Computed effects of sequence changes in a nanobody against a CS-like domain protein of Pythium insidiosum

The target is the PIH1D1/2/3 CS-like domain-containing protein from Pythium insidiosum, shown here as a stretch that may be a single domain.

Target sequence: MSSSNQTDSPPSKLKTPSFQVLPGRTATELVVLVHVPDVKSTHERIAVDIGAASKLTVLIPGKYFLQTTLPFQVDERAQVQAAWREPFLQLVCQRVL

Starting nanobody, with residues numbered sequentially along the chain: QVQLVESGGGLVQAGGSLRLSCAVSGRTSDVPYVGWFRQAPGKEREFVAGIFWVSGSTYVADSAKGRFTISRDNAKNSVYLQMDSLKPEDTALYYCAAQEFTDNVNKVSASFYKYWGQGTQVTVSS

Modelled complex:
């Protein structure tokens, strides 16, 4: 709220995409589908982080910002793999059982 | 291009503290994740701590948990590593490193970091 002094939030304000969480092919694999219909997959830059308390952050500069808590505890040391499945960004991560 | 310059290293007695700084310059909007690595003689580089620039979320390696804290100052485009309760085993060359935007992320693996500083030496005497 206080950051609303916000000439630094120009027309490039980021959309919040919807997402869904699906089981993967193993007991520990989770698949997150982030709905990003405005994105052409092969040249977009992505920043992804899964932090403490399973907080997922996704940034697609100029287009999308997602910050959410995943419903499962996720291993934050594990690699997060992303793939484009238009109109979705697919993230594959590993849960802790 | 992104440049990283470390400072704050030095010689300190066991139990002491140091604060390392990493000034990030150039196209800083291109590097969403900044981390510290260290390398002792004869050993591989190892991850120490990292911070996701966008959210401020941090991760600290098990060997440094409870002793080291990573933080940022967005106004100065700088990342800090506060190192407390230092041990001789912490003696190493400490590097600041940054990942570029990518569709494949591993926060603890040095091979995922594109930009590297030249390092600052930390020496902890007994």
């Amino acid at each position: 709220m206080s950051s609303s002094n916000q000439t630094d939030s120009p027309p490039s304000k980021l959309k919040t995409p919807s997402f869904q969480v699906l089981p993967g092919r193993t007991a520990t694999e989770l698949v997150v589908l982030v709905h990003v219909p405005d994105v052409k997959s092969t040249h977009e830059r992505i920043a992804v982080d899964i932090g403490a308390a399973s907080k997922l952050t996704v940034l697609i500069p100029g287009k999308y910002f997602l910050q959410t808590t995943l419903p499962f505890q996720v291993d934050e040391r594990a690699q997060v793999q992303a793939a484009w499945r238009e109109p979705f960004l697919q993230l594959v991560c590993q849960r802790v059982l | 291009q992104v440049q990283l310059v470390e400072s704050g290293g030095g010689l300190v007695q066991a139990g002491g503290s140091l604060r390392l700084s990493c000034a990030v310059s150039g196209r800083t909007s291109d590097v969403p994740y900044v981390g510290w690595f260290r390398q002792a003689p004869g050993k591989e580089r190892e991850f120490v701590a990292g911070i996701f620039w966008v959210s401020g979320s941090t991760y600290v390696a098990d060997s440094a948990k409870g002793r080291f804290t990573i933080s940022r100052d967005n106004a100065k485009n700088s990342v800090y590593l506060q190192m407390d309760s230092l041990k001789p085993e912490d003696t190493a060359l400490y590097y600041c490193a940054a990942q570029e935007f990518t569709d494949n992320v591993n926060k603890v693996s040095a091979s995922f970091y594109k930009y590297w500083g030249q390092g600052t030496q930390v020496t902890v005497s007994s």

The structures and the binding outcomes below all come from a structure prediction model's confidence in the interface; nothing was measured in the lab.

The first mutant carries one change in CDR3, aspartate 103 to asparagine, which likely leaves complex formation unaffected. In the starting design, binder Asp103 meets the target through a backbone-to-backbone hydrogen bond with Ala82. Asn103 keeps that bond and also rests against Ala82. Since the bond involves no side chain, it is plausible that removing the charge matters little. The starting design remains the current lead.

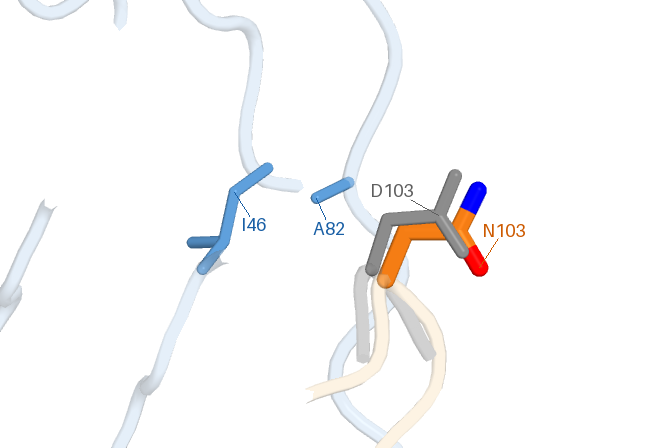
Close-up of aspartate 103 to asparagine, with the old side chain in gray, the new one in orange and target residues Ile46 and Ala82 in blue. Here and below, any dashes link polar atoms that lie close in one sampled model; the discussion ignores those that don't recur across predictions.

Swap in serine 55 to threonine, in CDR2, and the binder ends up a stronger binder by prediction. Binder Ser55 lies near target Thr57 and Gln67 but makes little contact with either. Thr55 packs against Thr57. The extra methyl group probably fills space that serine leaves open, while the hydroxyl is retained. This mutant becomes the current lead.

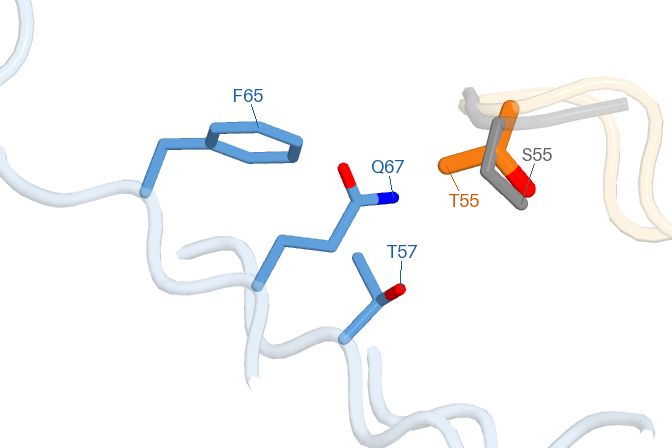
Close-up of serine 55 to threonine, with target residues Thr57, Phe65 and Gln67.

Swapped into the current lead together, phenylalanine 52 to asparagine in CDR2 and valine 105 to phenylalanine in CDR3 are predicted to impair binding to the target severely. Binder Phe52 packs against target Ala47, Val48, Asp49 and Thr57, whereas Asn52 reaches only Asp49. Phe105 keeps the backbone hydrogen bond of Val105 with Val80 and adds packing there. Elsewhere, binder Pro32 and Phe101 both lose contact with Ala47. The small, polar asparagine is a likely contributor, but the pair does not separate the two effects. The lead is unchanged.

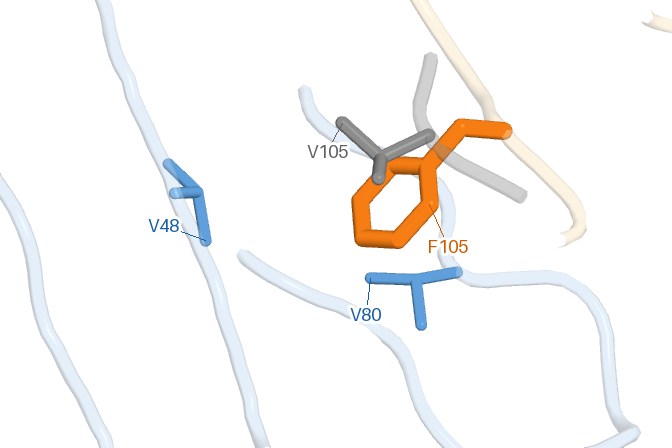
Close-up of valine 105 to phenylalanine, with target residues Val48 and Val80.

The modeled complex suggests that aspartate 30 to tryptophan in CDR1 plus tyrosine 59 to aspartate in CDR2, versus the current lead, loosens binding to the target. Binder Asp30 forms a salt bridge with target Arg45, and Trp30 scarcely contacts that residue. Tyr59 packs on target Glu76 and Arg77; Asp59 instead forms a salt bridge with Arg77 but sits close to the like-charged Glu76. Binder Lys107 also loses its salt bridge with Glu76. Lost charge pairing at Arg45 and repulsion at Glu76 could both contribute, and nothing here tells them apart. Neither change is carried forward.

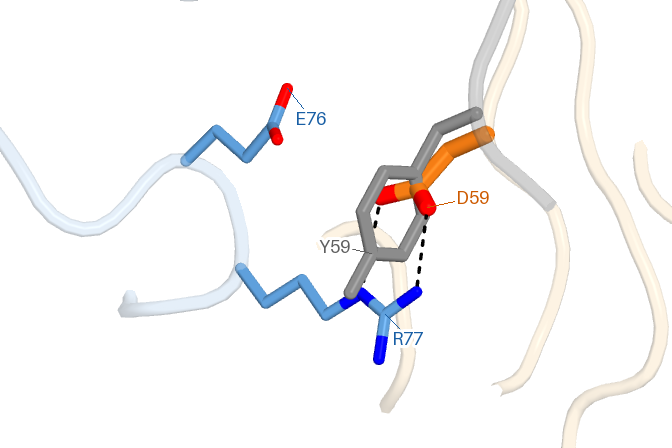
Close-up of tyrosine 59 to aspartate, with target residues Glu76 and Arg77.

The next mutant returns to CDR3 with aspartate 103 to leucine, a change that likely favors complex formation. The backbone hydrogen bond between Asp103 and target Ala82 disappears, and Leu103 packs against Glu44, Ile46, Ala82 and Trp84 instead. Three of those four residues are nonpolar, so an oily side chain probably suits them better than a charged one. Asparagine, equally uncharged but polar, brought no predicted gain at this position in an earlier lead. The leucine mutant becomes the current lead.

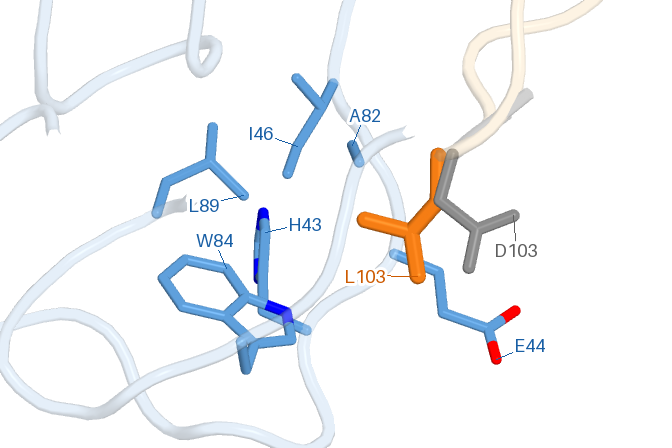
Close-up of aspartate 103 to leucine, with target residues His43, Glu44, Ile46, Ala82, Trp84 and Leu89.

Swap in leucine 103 to tryptophan and the binder ends up binding about as well as the current lead, as far as the model can tell. Trp103 touches more of the target than Leu103 does: it packs on Thr42, Ile46, Ala82, Ala83, Trp84 and Leu89, and its side chain hydrogen-bonds to the backbone of Thr42 and Glu44. The backbone bond with Ala82 returns as well. The contacts do not explain why this larger network brings no predicted benefit. Leucine stays.

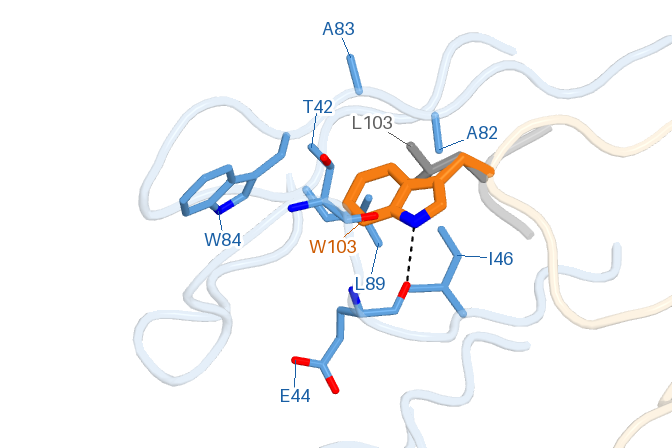
Close-up of leucine 103 to tryptophan, with target residues Thr42, Glu44, Ile46, Ala82, Ala83, Trp84 and Leu89.

Swapped into the current lead as a pair, leucine 103 to arginine and lysine 107 to threonine, both in CDR3, are predicted to impair binding to the target severely. Before the changes, Leu103 packs in its largely nonpolar setting, while binder Lys107 forms salt bridges with target Asp49 and Glu76 and its side chain hydrogen-bonds to the backbone of Ile50. The model places neither replacement with confidence, so their contacts cannot be read. A charge among nonpolar residues and the loss of lysine's charge are both plausible causes, and they remain unseparated. The lead stands.

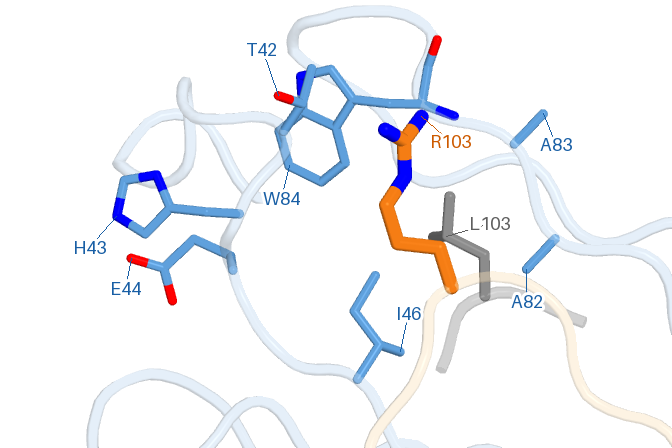
Close-up of leucine 103 to arginine, with target residues Thr42, His43, Glu44, Ile46, Ala82, Ala83 and Trp84.

The modeled complex suggests that threonine 102 to leucine with lysine 107 to arginine, versus the current lead, loosens binding to the target by a wide margin. Both residues are in CDR3. Leu102 keeps the backbone hydrogen bond that Thr102 makes with target Ile46. Arg107 keeps the salt bridge with Asp49 but gives up the one with Glu76, bonding to that residue's backbone instead. Binder Leu103, Val108 and Phe112 each lose a contact too. The lost charge pair may matter, but it hardly seems enough to account for so large a drop, and the changes came together. Both are dropped.

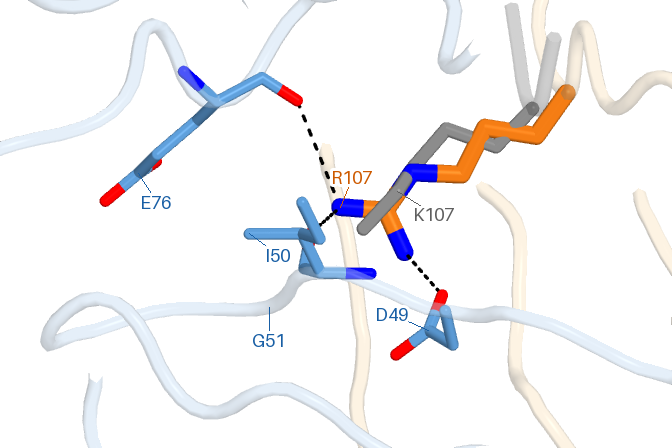
Close-up of lysine 107 to arginine, with target residues Asp49, Ile50, Gly51 and Glu76.

Valine 105 to alanine, a single change in CDR3, likely leaves complex formation unaffected. Val105 shares a backbone hydrogen bond with target Val80; in the mutant that bond is gone, and Ala105 comes only marginally near Gln79. Binder Leu103 shifts as well, losing its packing on Glu44 and Ile46 but gaining a backbone bond with Glu44, and Thr55 now also packs on Phe65. These gains may offset the losses. Valine is kept.

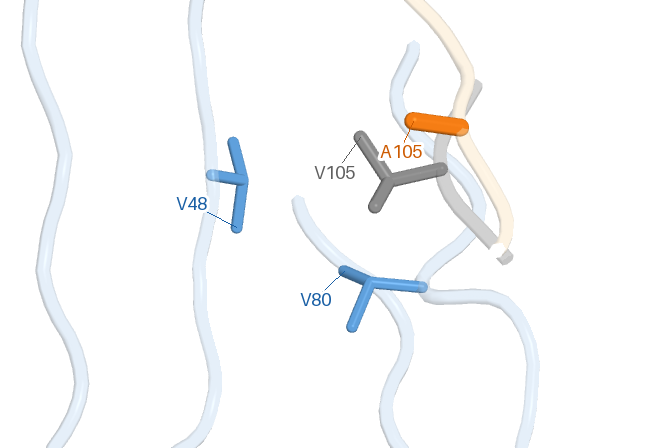
Close-up of valine 105 to alanine, with target residues Val48 and Val80.

Swap in tyrosine 33 to arginine, in CDR1, along with phenylalanine 101 to leucine, in CDR3, and the binder ends up a stronger binder by prediction. Tyr33 makes only slight contact with target Asp49, whereas Arg33 forms a salt bridge with it and its side chain hydrogen-bonds to the backbone of Val48. Leu101 keeps the packing of Phe101 on Arg45, Ile46, Ala47 and Pro61, losing only Leu59. The new charge pair is the more visible gain, though the pair of changes leaves the credit open. Both are carried forward in the new current lead.

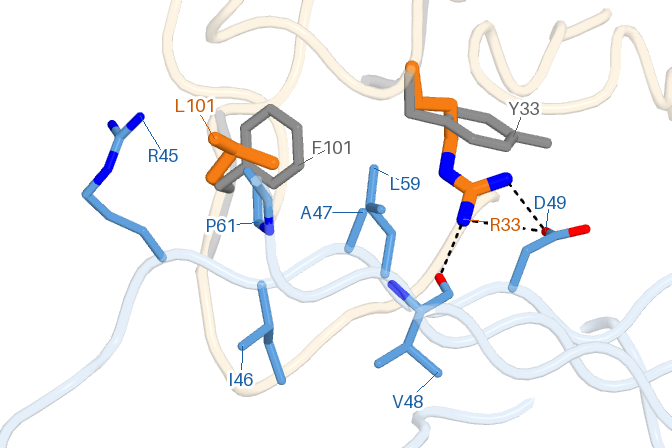
Close-up of phenylalanine 101 to leucine and tyrosine 33 to arginine, with target residues Arg45, Ile46, Ala47, Val48, Asp49, Leu59 and Pro61.

Swapped into the current lead, the leucine 101 to tyrosine change is not predicted to alter binding to the target. Tyr101 packs on the same four target residues as Leu101 and regains Leu59. An aromatic ring apparently serves about as well here as a branched aliphatic chain, perhaps because both offer enough nonpolar surface. Leucine remains in the lead.

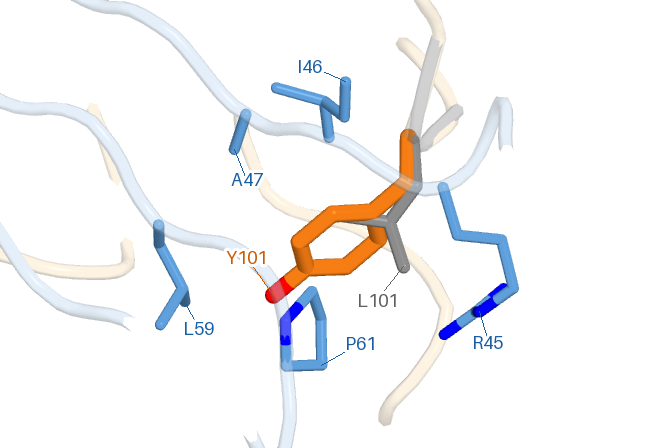
Close-up of leucine 101 to tyrosine, with target residues Arg45, Ile46, Ala47, Leu59 and Pro61.

The modeled complex suggests that valine 54 to threonine in CDR2 plus threonine 102 to isoleucine in CDR3, versus the current lead, loosens binding to the target. Binder Val54 packs on target Leu59; Thr54 packs on Phe65 instead. Ile102 retains the backbone hydrogen bond with Ile46. Threonine's added polarity may suit these nonpolar neighbors less well, but the effect of isoleucine 102 is not isolated. The lead keeps both original residues.

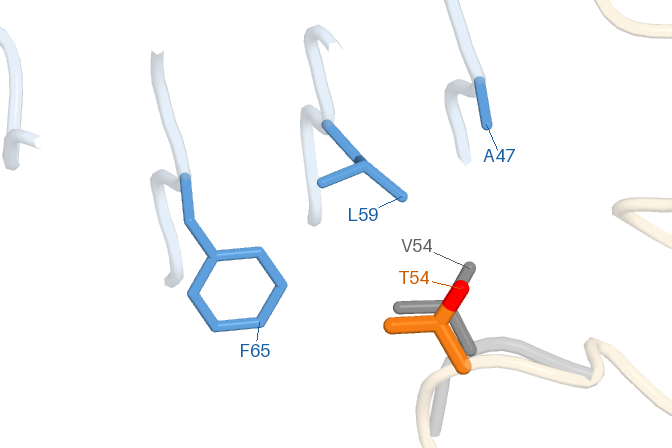
Close-up of valine 54 to threonine, with target residues Ala47, Leu59 and Phe65.

Asparagine 106 to leucine, in CDR3, likely leaves complex formation unaffected. Asn106 packs on target Gln79, and Leu106 does the same while also reaching Ala78. Binder Val105 loses its packing on Val80, which may cancel that small gain. Asparagine stays.

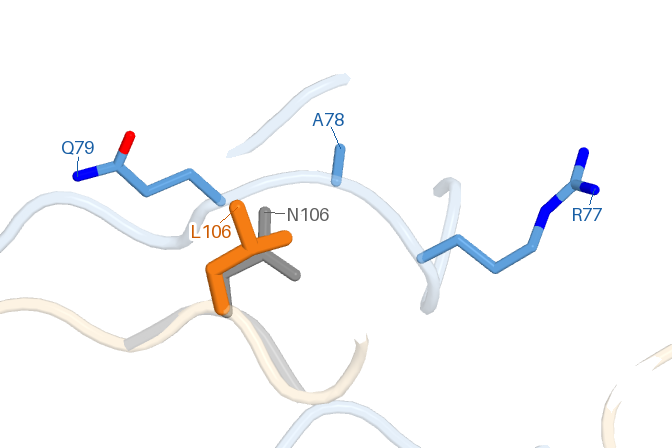
Close-up of asparagine 106 to leucine, with target residues Arg77, Ala78 and Gln79.

Swap in tyrosine 59 to lysine and the binder ends up, by prediction, binding much like the current lead. Tyr59 packs on target Glu76 and Arg77, and Lys59 makes only faint contact with either. Lysine faces one opposite and one like charge here, so its electrostatic effects may roughly balance. The tyrosine packing, at any rate, seems dispensable to the model. Tyrosine is retained.

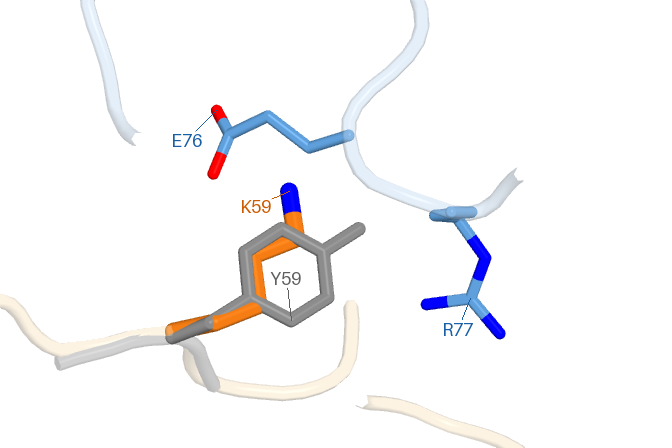
Close-up of tyrosine 59 to lysine, with target residues Glu76 and Arg77.

Swapped into the current lead, the phenylalanine 52 to lysine change is predicted to impair binding to the target severely. Phe52 packs on target Ala47, Val48, Asp49 and Thr57, and the model finds no dependable placement for Lys52. Replacing a large aromatic group with a charged chain probably forfeits the nonpolar packing, even with Asp49 nearby. Phenylalanine stays in the lead.

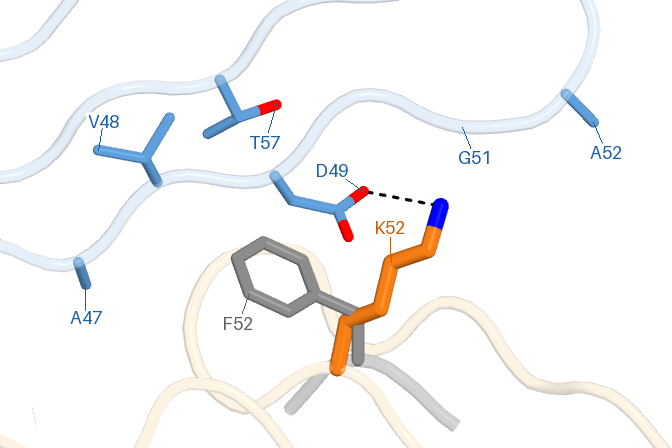
Close-up of phenylalanine 52 to lysine, with target residues Ala47, Val48, Asp49, Gly51, Ala52 and Thr57.

The modeled complex suggests that leucine 101 to glutamine, versus the current lead, loosens binding to the target. Gln101 still packs on Arg45 but loses Ile46, Ala47 and Pro61. The neighboring backbone hydrogen bond between binder Thr102 and target Ile46 is lost too. A polar side chain is probably a poor match for this nonpolar patch. Leucine is kept.

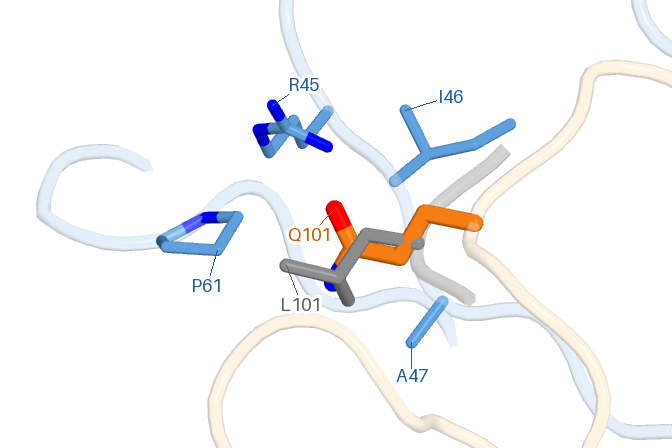
Close-up of leucine 101 to glutamine, with target residues Arg45, Ile46, Ala47 and Pro61.

Leucine 101 to glycine likely disfavors complex formation. Gly101 is left with a marginal contact to target Ile46, and the Thr102 backbone bond to Ile46 again disappears, as does the packing of binder Leu103 on Glu44. With no side chain, glycine presumably cannot cover the patch that leucine fills. The lead does not change.

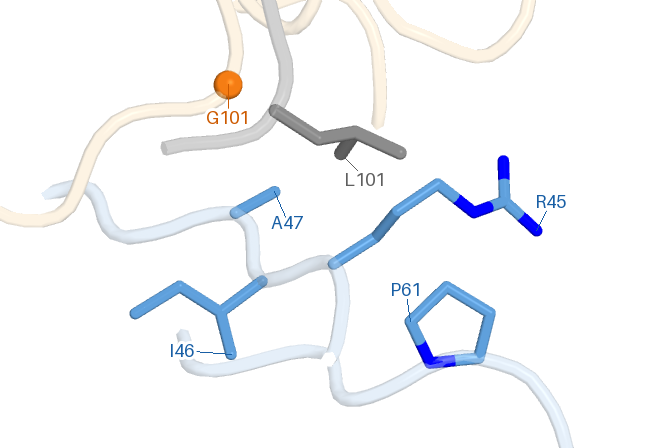
Close-up of leucine 101 to glycine, with target residues Arg45, Ile46, Ala47 and Pro61.

The overall best design is therefore the mutant carrying arginine 33, threonine 55, leucine 101 and leucine 103, which is predicted to bind far better than the starting nanobody.

Final nanobody: QVQLVESGGGLVQAGGSLRLSCAVSGRTSDVPRVGWFRQAPGKEREFVAGIFWVTGSTYVADSAKGRFTISRDNAKNSVYLQMDSLKPEDTALYYCAAQELTLNVNKVSASFYKYWGQGTQVTVSS

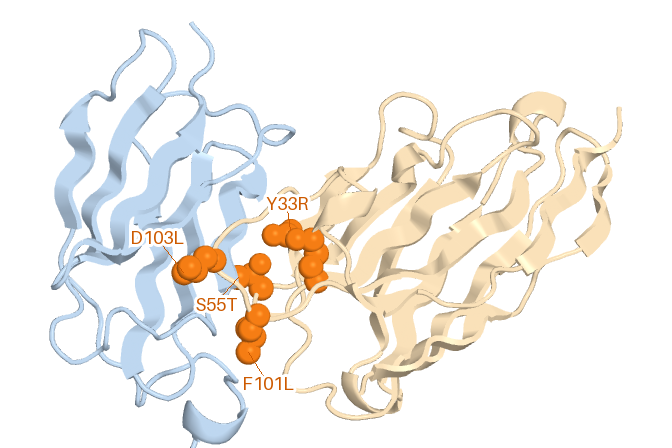
The whole final complex, with the target in pale blue, the binder in pale orange and the side chains that differ from the start as orange spheres.

Taken together, the predictions favor a binder that covers the target's nonpolar surface and places charges only where a partner waits. Position 52 calls for a large aromatic: phenylalanine packs across Ala47, Val48, Asp49 and Thr57, and lysine alone, or asparagine in a pair, comes with a severe predicted loss. Position 101 needs nonpolar bulk against Ile46, Ala47 and Pro61. Leucine and tyrosine serve about equally, while glutamine and glycine fall short. Position 103 also favors a nonpolar side chain, leucine or tryptophan, near Ile46, Ala82 and Trp84; arginine there appears only in a failing pair. At position 55, threonine is preferred to serine.

Charge pairing looks useful around the edge of this surface, with less certainty. Arginine 33 pairs with target Asp49, but it arrived together with leucine 101. Aspartate 30 pairs with Arg45, and lysine 107 with Asp49 and Glu76; each was replaced only alongside another change, and every such pair is predicted to weaken binding. Keeping them is the cautious choice, as is keeping valine 54 and threonine 102, also changed only in weaker pairs. Positions 59, 105 and 106 are more forgiving, accepting lysine, alanine and leucine respectively with little predicted effect, although aspartate 59, beside Glu76, belongs to a weaker pair. What the predictions advise against most clearly is a polar, charged or missing side chain where the target offers a nonpolar patch.